User: How can a nanobody grip a site where acidic side chains lie beside exposed hydrophobic ones? The target is a DUF4352 domain-containing protein from Listeria.

Target: MSPEGFKVSNVAPILGGNVTNIYVNSDASFVKIFRNLTITINQVKAEKLTAPTKKAPASDPQSYLNGKNGYVVTLDVSIQNRSNKDVIYKANEISLMNASKSVGGSLDNFVPDAYKLVGSKKDPFVFAPHKTARGLVTFTMDEATYDSIKNNTKIGVLNPDDFDNTLKDKDDDIVVPYNIH

Starting nanobody: QVQLVESGGGLVQPGGSLRLSCAASGSTFILIKSGWYRQAPGKQRELVAHIRWKGSTKYADSVKGRFTISRDNAKNTVYLQMNSLKPEDTAVYYCNERHVDDDATYPDDYKPIYSWGQGTQVTVSS

Structure prediction before any mutation:
């Protein structure tokens, strides 16, 4: 995804209102290497939504921001399986957090089909040997939550070992500072 | 610094139940995962169950379906509900937590912190 394409809002088509990119970083500075798997954050943006003019259906998780001001943080993520075996990775388990708040990722909310992070056709969480997949992970927040974490954000990235009993990766989970503001 | 205090151990008959608690103090850190380990006499310490910051859980095969790990974040307490206890569950049970420093501002300086409780004895015997 180009830096220009990444700036196009996927929030506005669903909720309307005034959607502004308040933070964008196109520098791929986050690269973490587990034994069998490399995770790269290629780009990050934060979008502010004010005065939404459309509503998602109430049963839709995107409805969380119906009628509200809020924020969507989006990560452009690459996952590379460097091993000769299938690796399970659930990228929606990536989290933005500090000591008081934690926000989980979504592979679907505000993510167009063309930018879905998909490991394989059969199972989006399964990455074939030597497969690299790229797509979006989103974090939807009300204003209080974004204000709480924006100046003291940690990113949590689980090691692959906890997703697949047949893959024994001894790496620790990664929890480190990461700017979203 | 994080301190962990276990409680809830004791003597119980086979088929019985116990609930272990591990209370954490020192709240300036980000909790990553909480776990229960056990060590029987003459054996190595083994992982029994853990719960991660997202709430996902993992269990040793020997305890699946009988033990449940859970966490009350408001009380900074992790629990192990142990049902259908067997003599082979006899051990000292230790709680363990991994934390990271909430004050760290640079990735290269960020170091994980691991804390252990003192242990609580569970004895399953007729």
């Amino acid at each position: 995804m180009s830096p220009e394409g990444f700036k196009v809002s996927n929030v506005a088509p669903i909720l309307g209102g005034n959607v502004t990119n308040i933070y964008v970083n196109s520098d791929a500075s986050f690269v973490k290497i587990f034994r069998n798997l490399t995770i790269t954050i290629n780009q990050v943006k934060a979008e502010k939504l004010t005065a939404p003019t459309k509503k998602a259906p109430a049963s839709d998780p995107q409805s969380y921001l119906n009628g509200k001001n809020g924020y969507v943080v989006t990560l452009d993520v690459s996952i590379q399986n460097r091993s000769n075996k299938d690796v399970i990775y659930k990228a929606n388990e990536i989290s933005l957090m500090n000591a008081s708040k934690s926000v989980g990722g979504s592979l679907d909310n505000f993510v167009p089909d063309a930018y879905k992070l998909v490991g394989s056709k059969k199972d989006p969480f399964v990455f074939a040997p030597h497969k690299t997949a790229r797509g979006l992970v989103t974090f939807t927040m009300d204003e209080a939550t974004y204000d709480s974490i924006k100046n003291n954000t940690k990113i949590g990235v689980l090691n692959p070992d906890d997703f697949d009993n047949t893959l024994k990766d001894k790496d620790d989970d990664i929890v480190v500072p990461y700017n979203i503001h | 610094q994080v301190q962990l205090v276990e409680s809830g151990g004791g003597l119980v008959q086979p088929g019985g139940s116990l609930r272990l608690s591990c209370a954490a103090s020192g709240s300036t850190f980000i909790l990553i995962k909480s776990g229960w380990y056990r060590q029987a006499p003459g054996k190595q310490r083994e992982l029994v169950a853990h719960i991660r910051w997202k709430g996902s859980t993992k269990y040793a095969d020997s305890v699946k379906g009988r033990f449940t790990i859970s966490r009350d974040n408001a009380k900074n307490t992790v629990y192990l509900q142990m049902n259908s206890l067997k003599p082979e569950d006899t051990a000292v049970y230790y709680c363990n937590e991994r934390h990271v420093d909430d004050d760290a501002t640079y990735p290269d300086d960020y170091k994980p912190i691991y804390s252990w409780g003192q242990g609580t004895q569970v004895t399953v015997s007729s």

Advisor: Covering nonpolar surface is generally favorable, but taking water away from a charge is costly unless a partner replaces it. All structures and outcomes here are computed predictions, not measurements. Numbering runs sequentially along each chain, without an antibody scheme, and each round changes the template, the best binder so far.

User: Consider Ile30Val, Lys54Arg and Tyr110Phe. Do they raise, lower or preserve binding?

Advisor: They are predicted to preserve it, and the template stays. In CDR2, Arg54 adds a salt bridge to target Glu93, while the shorter Val30 in CDR1 loses target Ala99 and Lys154. Phe110 in CDR3 also leaves that lysine. Gains and losses may cancel.

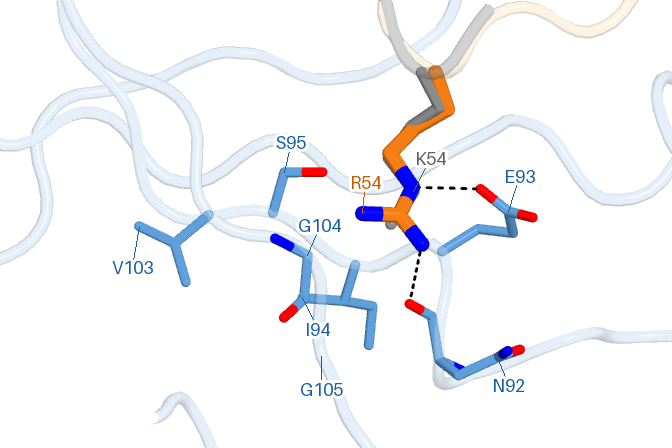
Lys54Arg near target Asn92 and Glu93, with the old side chain gray, the new orange and target residues blue. Here and below, any dashes link polar atoms that lie close in one sampled model; the discussion ignores those that don't recur across predictions.

User: Do Arg52Met and Tyr110Phe improve complementarity?

Advisor: No, predicted binding worsens, so neither is kept. Methionine still lies against target Leu158, but forfeits arginine's salt bridges to Asp162 and Asp173, and the binder shifts. Losing a positive charge beside these acids is a plausible cause.

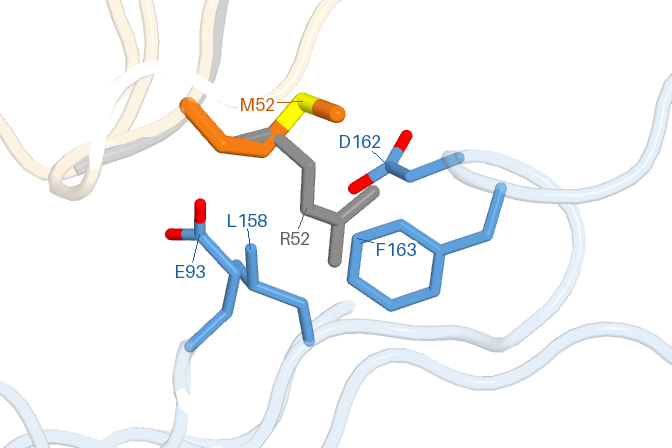
Arg52Met near target Leu158 and Asp162, with the old binder laid onto the new pose.

User: With Trp53Glu and Ala104Pro, is binding tighter or looser than the template's?

Advisor: Far looser, by prediction, with no reliable placement of the binder. The template's Trp53 covers target Met97 and Leu158 and hydrogen-bonds to Ser95, whereas its Ala104 only grazes the surface. Glutamate would put a negative charge on that largely nonpolar patch, near target Asp173.

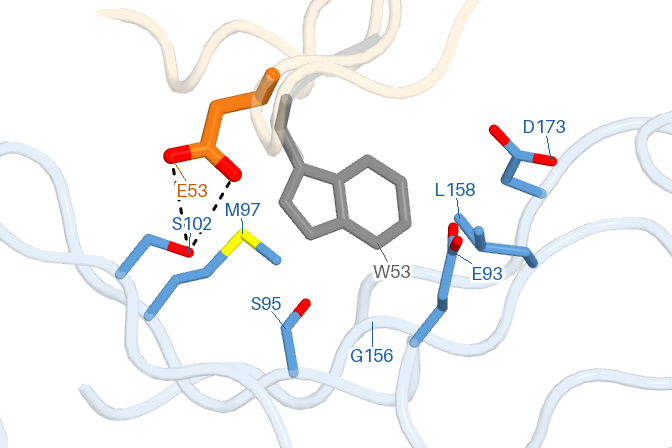
Trp53Glu near target Ser95, Met97 and Leu158.

User: What is the expected outcome of Ile32Asn with Tyr110Phe?

Advisor: Probably much weaker binding, and no convincing complex forms. Binder Ile32 rests on target Val175, a poor partner for a polar amide. Since Tyr110Phe also appears in the neutral first round, suspicion falls on asparagine.

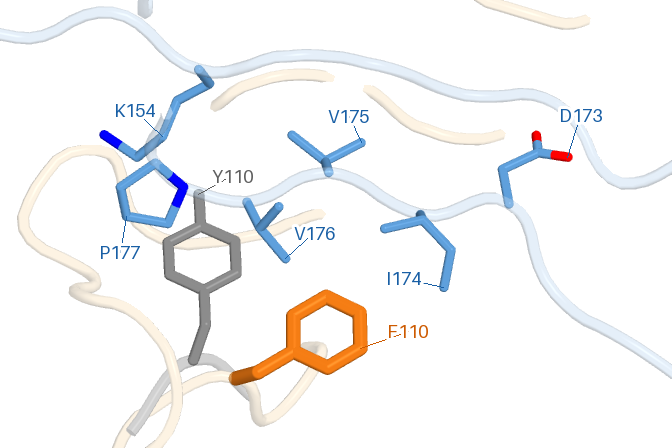
Tyr110Phe near target Lys154, Val176 and Pro177.

User: Are Trp53Glu, Asp101Arg and Tyr110Val predicted to improve on the template?

Advisor: No, they are a large step backward, leaving the binding mode unresolved. Glutamate again replaces tryptophan, and valine probably cannot span target Lys154, Val176 and Pro177 as tyrosine does. Arg101 would also bring a like charge near that lysine.

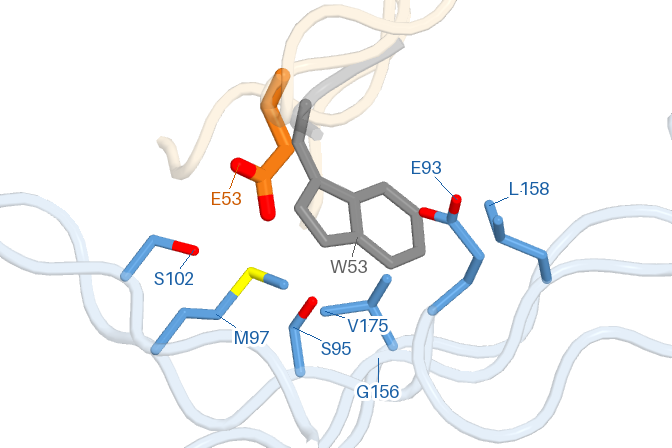
Trp53Glu near target Met97 and Leu158, with the variant laid onto the earlier design's pose.

User: With Ile30Val and Lys54Thr, does the binder still hold on as well?

Advisor: Yes, and even better in the prediction, so this becomes the template. Thr54 gives up lysine's hydrogen bond to the backbone of target Asn92, keeps touching Glu93 and gains Leu158. Val30 again sheds contacts. A compact side chain at 54 may fit better, though neither change is tested alone.

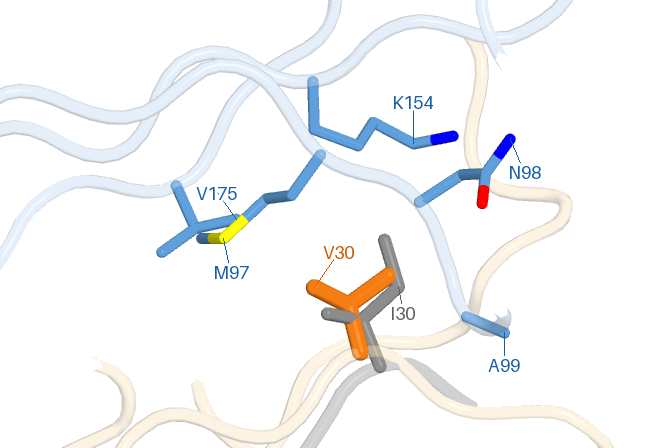
Ile30Val near target Met97, Asn98 and Ala99.

User: Consider Thr28Ile, Thr54Val and Asp102Tyr. Does binding rise, fall or hold?

Advisor: It is predicted to fall sharply, with no dependable docking. Tyrosine cannot reproduce binder Asp102's salt bridge to target Lys154, and may disrupt its hydrogen bonds to Ala99 and Asn152. The other changes remove hydroxyls near target Ala99 and Glu93, so they may share the blame.

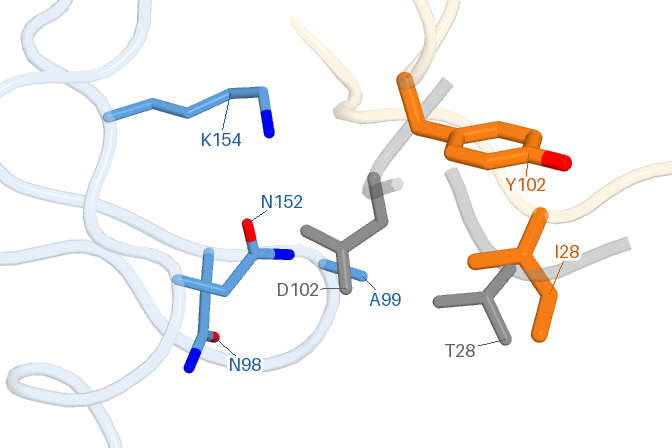
Asp102Tyr and Thr28Ile near target Ala99, Asn152 and Lys154.

User: Do Phe29Trp, Ala104Gly and Tyr110His make a better fit?

Advisor: No, modelled binding worsens, and the template stands. His110 retains target Lys154 and Pro177 but loses Val175 and Val176. Binder positions 29 and 104 are marginal before and after, so lost hydrophobic packing at 110 seems the likelier cause.

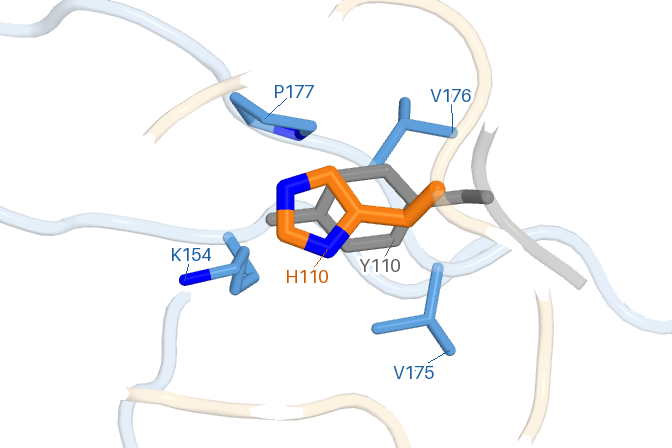
Tyr110His near target Val175, Val176 and Pro177.

User: Do Val30Ile, His50Met and Trp53Met make binding tighter or looser?

Advisor: Tighter, as computed, and all three enter the template. Ile30 regains target Ala99 and Lys154. Met50 loses histidine's contact with target Leu167, and Met53 keeps only Ser95 and Met97 from tryptophan's footprint. Meanwhile, binder Lys33 gains packing against target Leu158 and salt bridges to Asp169 and Asp173. Removing the bulky ring may give that lysine room, but no change is isolated.

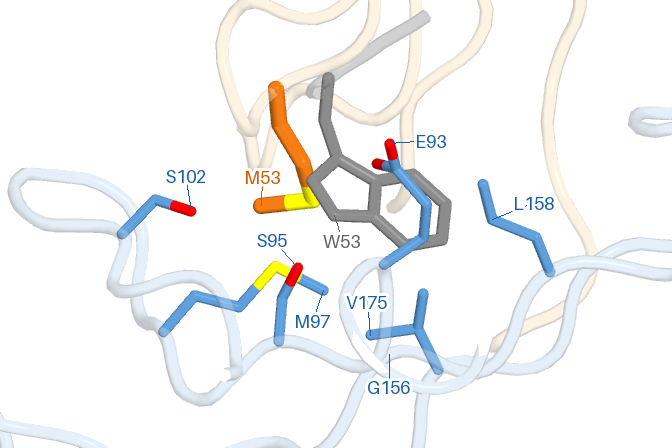
Trp53Met near target Ser95, Met97 and Leu158.

User: What is expected from Ile32Thr and Val100Pro?

Advisor: Probably greatly diminished binding, with no trustworthy bound structure. Both original side chains touch target Val175. Threonine is smaller and more polar than isoleucine, and proline constrains the backbone, so either could spoil this hydrophobic contact.

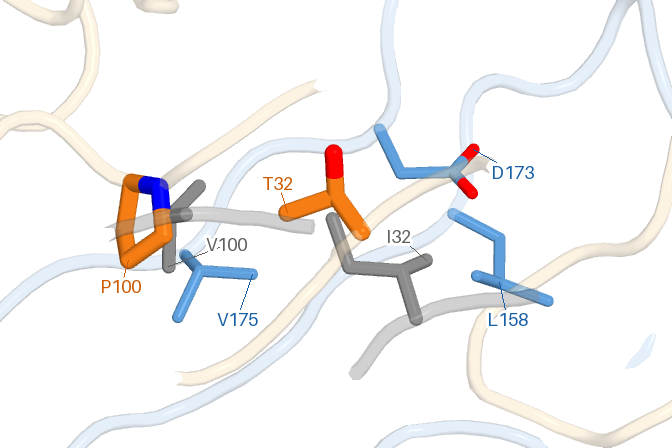
Ile32Thr and Val100Pro near target Asp173 and Val175.

User: Is the variant with Lys33Glu, Arg52Asp and Thr54Ser a predicted improvement?

Advisor: No, it is a major setback, and its position on the target is uncertain. In the template, Lys33 and Arg52 between them pair with target Glu93, Asp162, Asp169 and Asp173. Reversing both charges probably turns attraction into repulsion, obscuring any effect of serine.

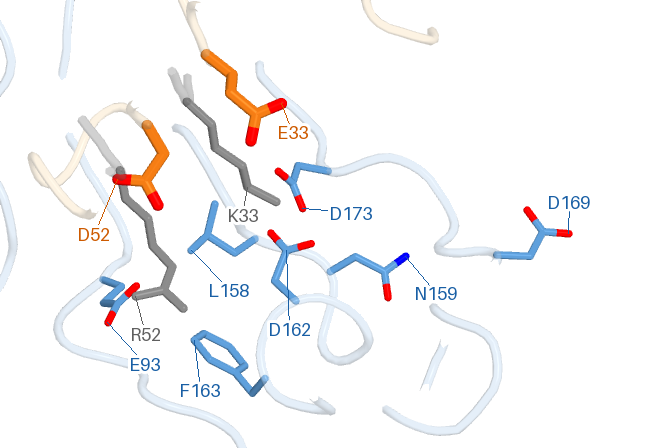
Arg52Asp and Lys33Glu near target Glu93, Asp162, Asp169 and Asp173.

User: Does the binder hold on as well with Met53Ser and Lys58Asn?

Advisor: No, it is predicted to hold less well. Ser53 hydrogen-bonds to target Ser102 but abandons Ser95 and Met97. Asn58 loses lysine's hydrogen bond to the backbone of target Asp162, and binder Lys33 loses its bridge to target Asp169. The new polar contact apparently cannot compensate.

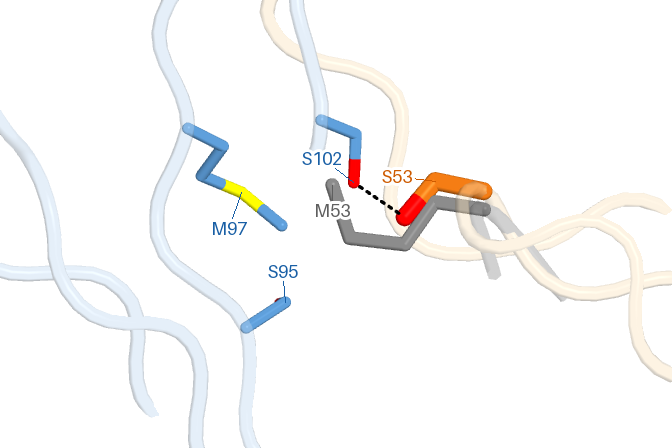
Met53Ser near target Ser95, Met97 and Ser102.

User: Consider Lys33Leu, Asp102Ser and Tyr110Gln. Is binding raised, lowered or preserved?

Advisor: Greatly lowered in the prediction, which finds no credible arrangement. The changes remove charges that pair with the target's aspartates and Lys154, plus the ring against its Val175 and Val176. Any of these losses could matter.

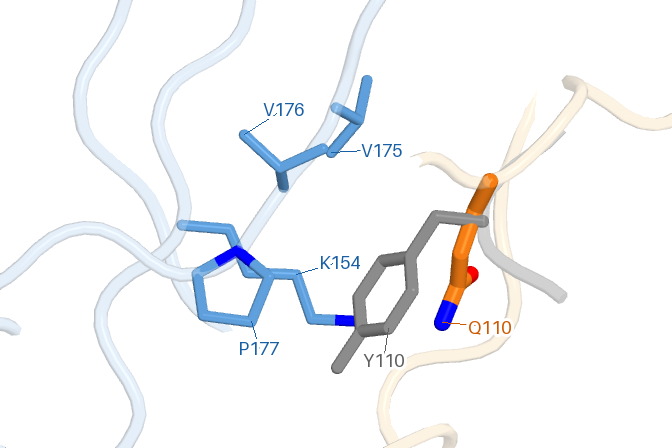
Tyr110Gln near target Val175 and Val176.

User: Do Ile30Phe, Asp102Gln and Tyr110His improve complementarity?

Advisor: No, computed binding is far worse. Phe30 loses target Met97, neutral Gln102 loses the salt bridge to target Lys154, and His110 makes no lasting contact. Shape and charge matching both seem to suffer.

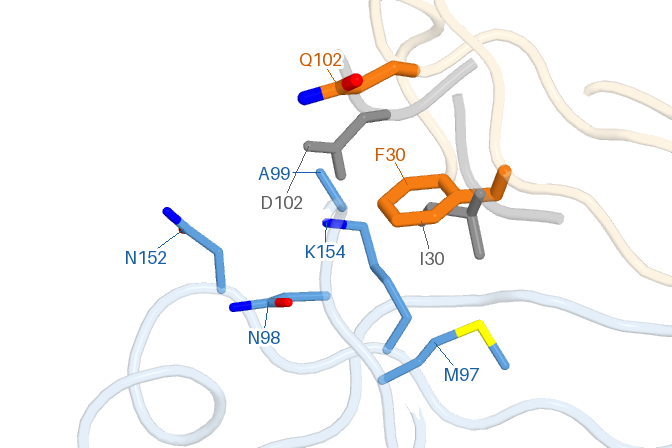
Ile30Phe and Asp102Gln near target Met97, Ala99 and Lys154.

User: Is binding tighter or looser with Lys33His, Arg52Thr and Lys58Arg?

Advisor: It is expected to be much looser, with no well-defined complex, so the template stays. Threonine and mostly neutral histidine are poor substitutes for long cations around target Asp162. Arginine keeps the charge at binder position 58, but apparently cannot rescue them.

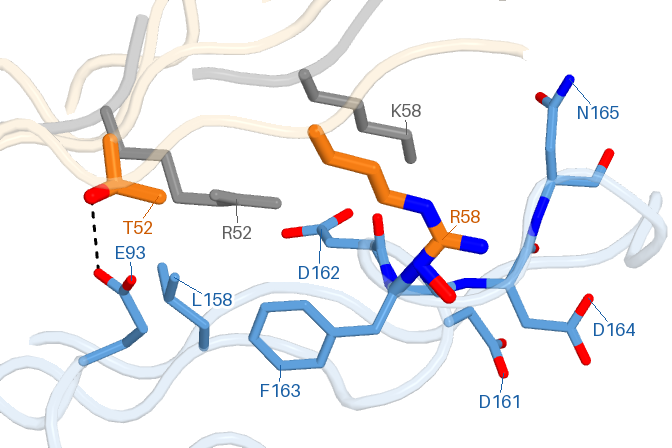
Lys58Arg and Arg52Thr near target Glu93, Asp162 and Phe163.

User: Which design comes out best?

Advisor: The template from round nine: QVQLVESGGGLVQPGGSLRLSCAASGSTFILIKSGWYRQAPGKQRELVAMIRMTGSTKYADSVKGRFTISRDNAKNTVYLQMNSLKPEDTAVYYCNERHVDDDATYPDDYKPIYSWGQGTQVTVSS

It carries His50Met, Trp53Met and Lys54Thr, with position 30 back to isoleucine. Its predicted binding is far better than the starting design's, with moderate confidence in the interface.

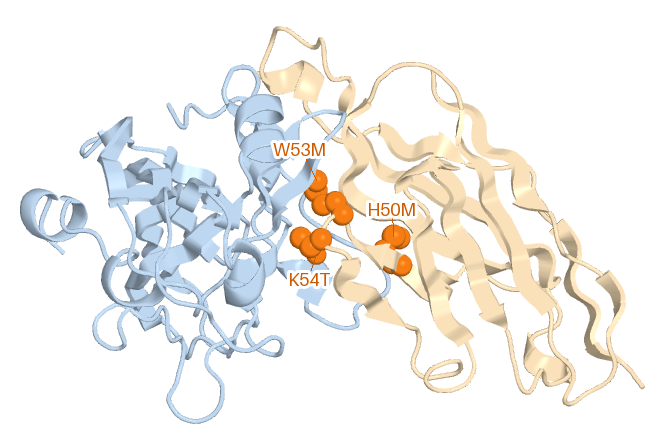
The final complex, with the target pale blue, the binder pale orange and side chains that differ from the start as orange spheres.

User: What does this target want from a binder?

Advisor: The predictions favor long, positive side chains at binder positions 33, 52 and 98, facing the target's acidic cluster, and an aspartate at 102 opposite target Lys154. They also favor fitted nonpolar packing: Ile30 and Met53 on target Met97, Ile32 and Val100 on target Val175, and Tyr110, or perhaps phenylalanine, on target Val176. Compact Thr54 suits target Glu93, to which it hydrogen-bonds in the final model.

They disfavor neutralizing or reversing the paired charges, placing glutamate or serine at binder position 53, and using smaller, more polar residues at 32 or 110. Because every round combines changes, these preferences for single positions remain inferences.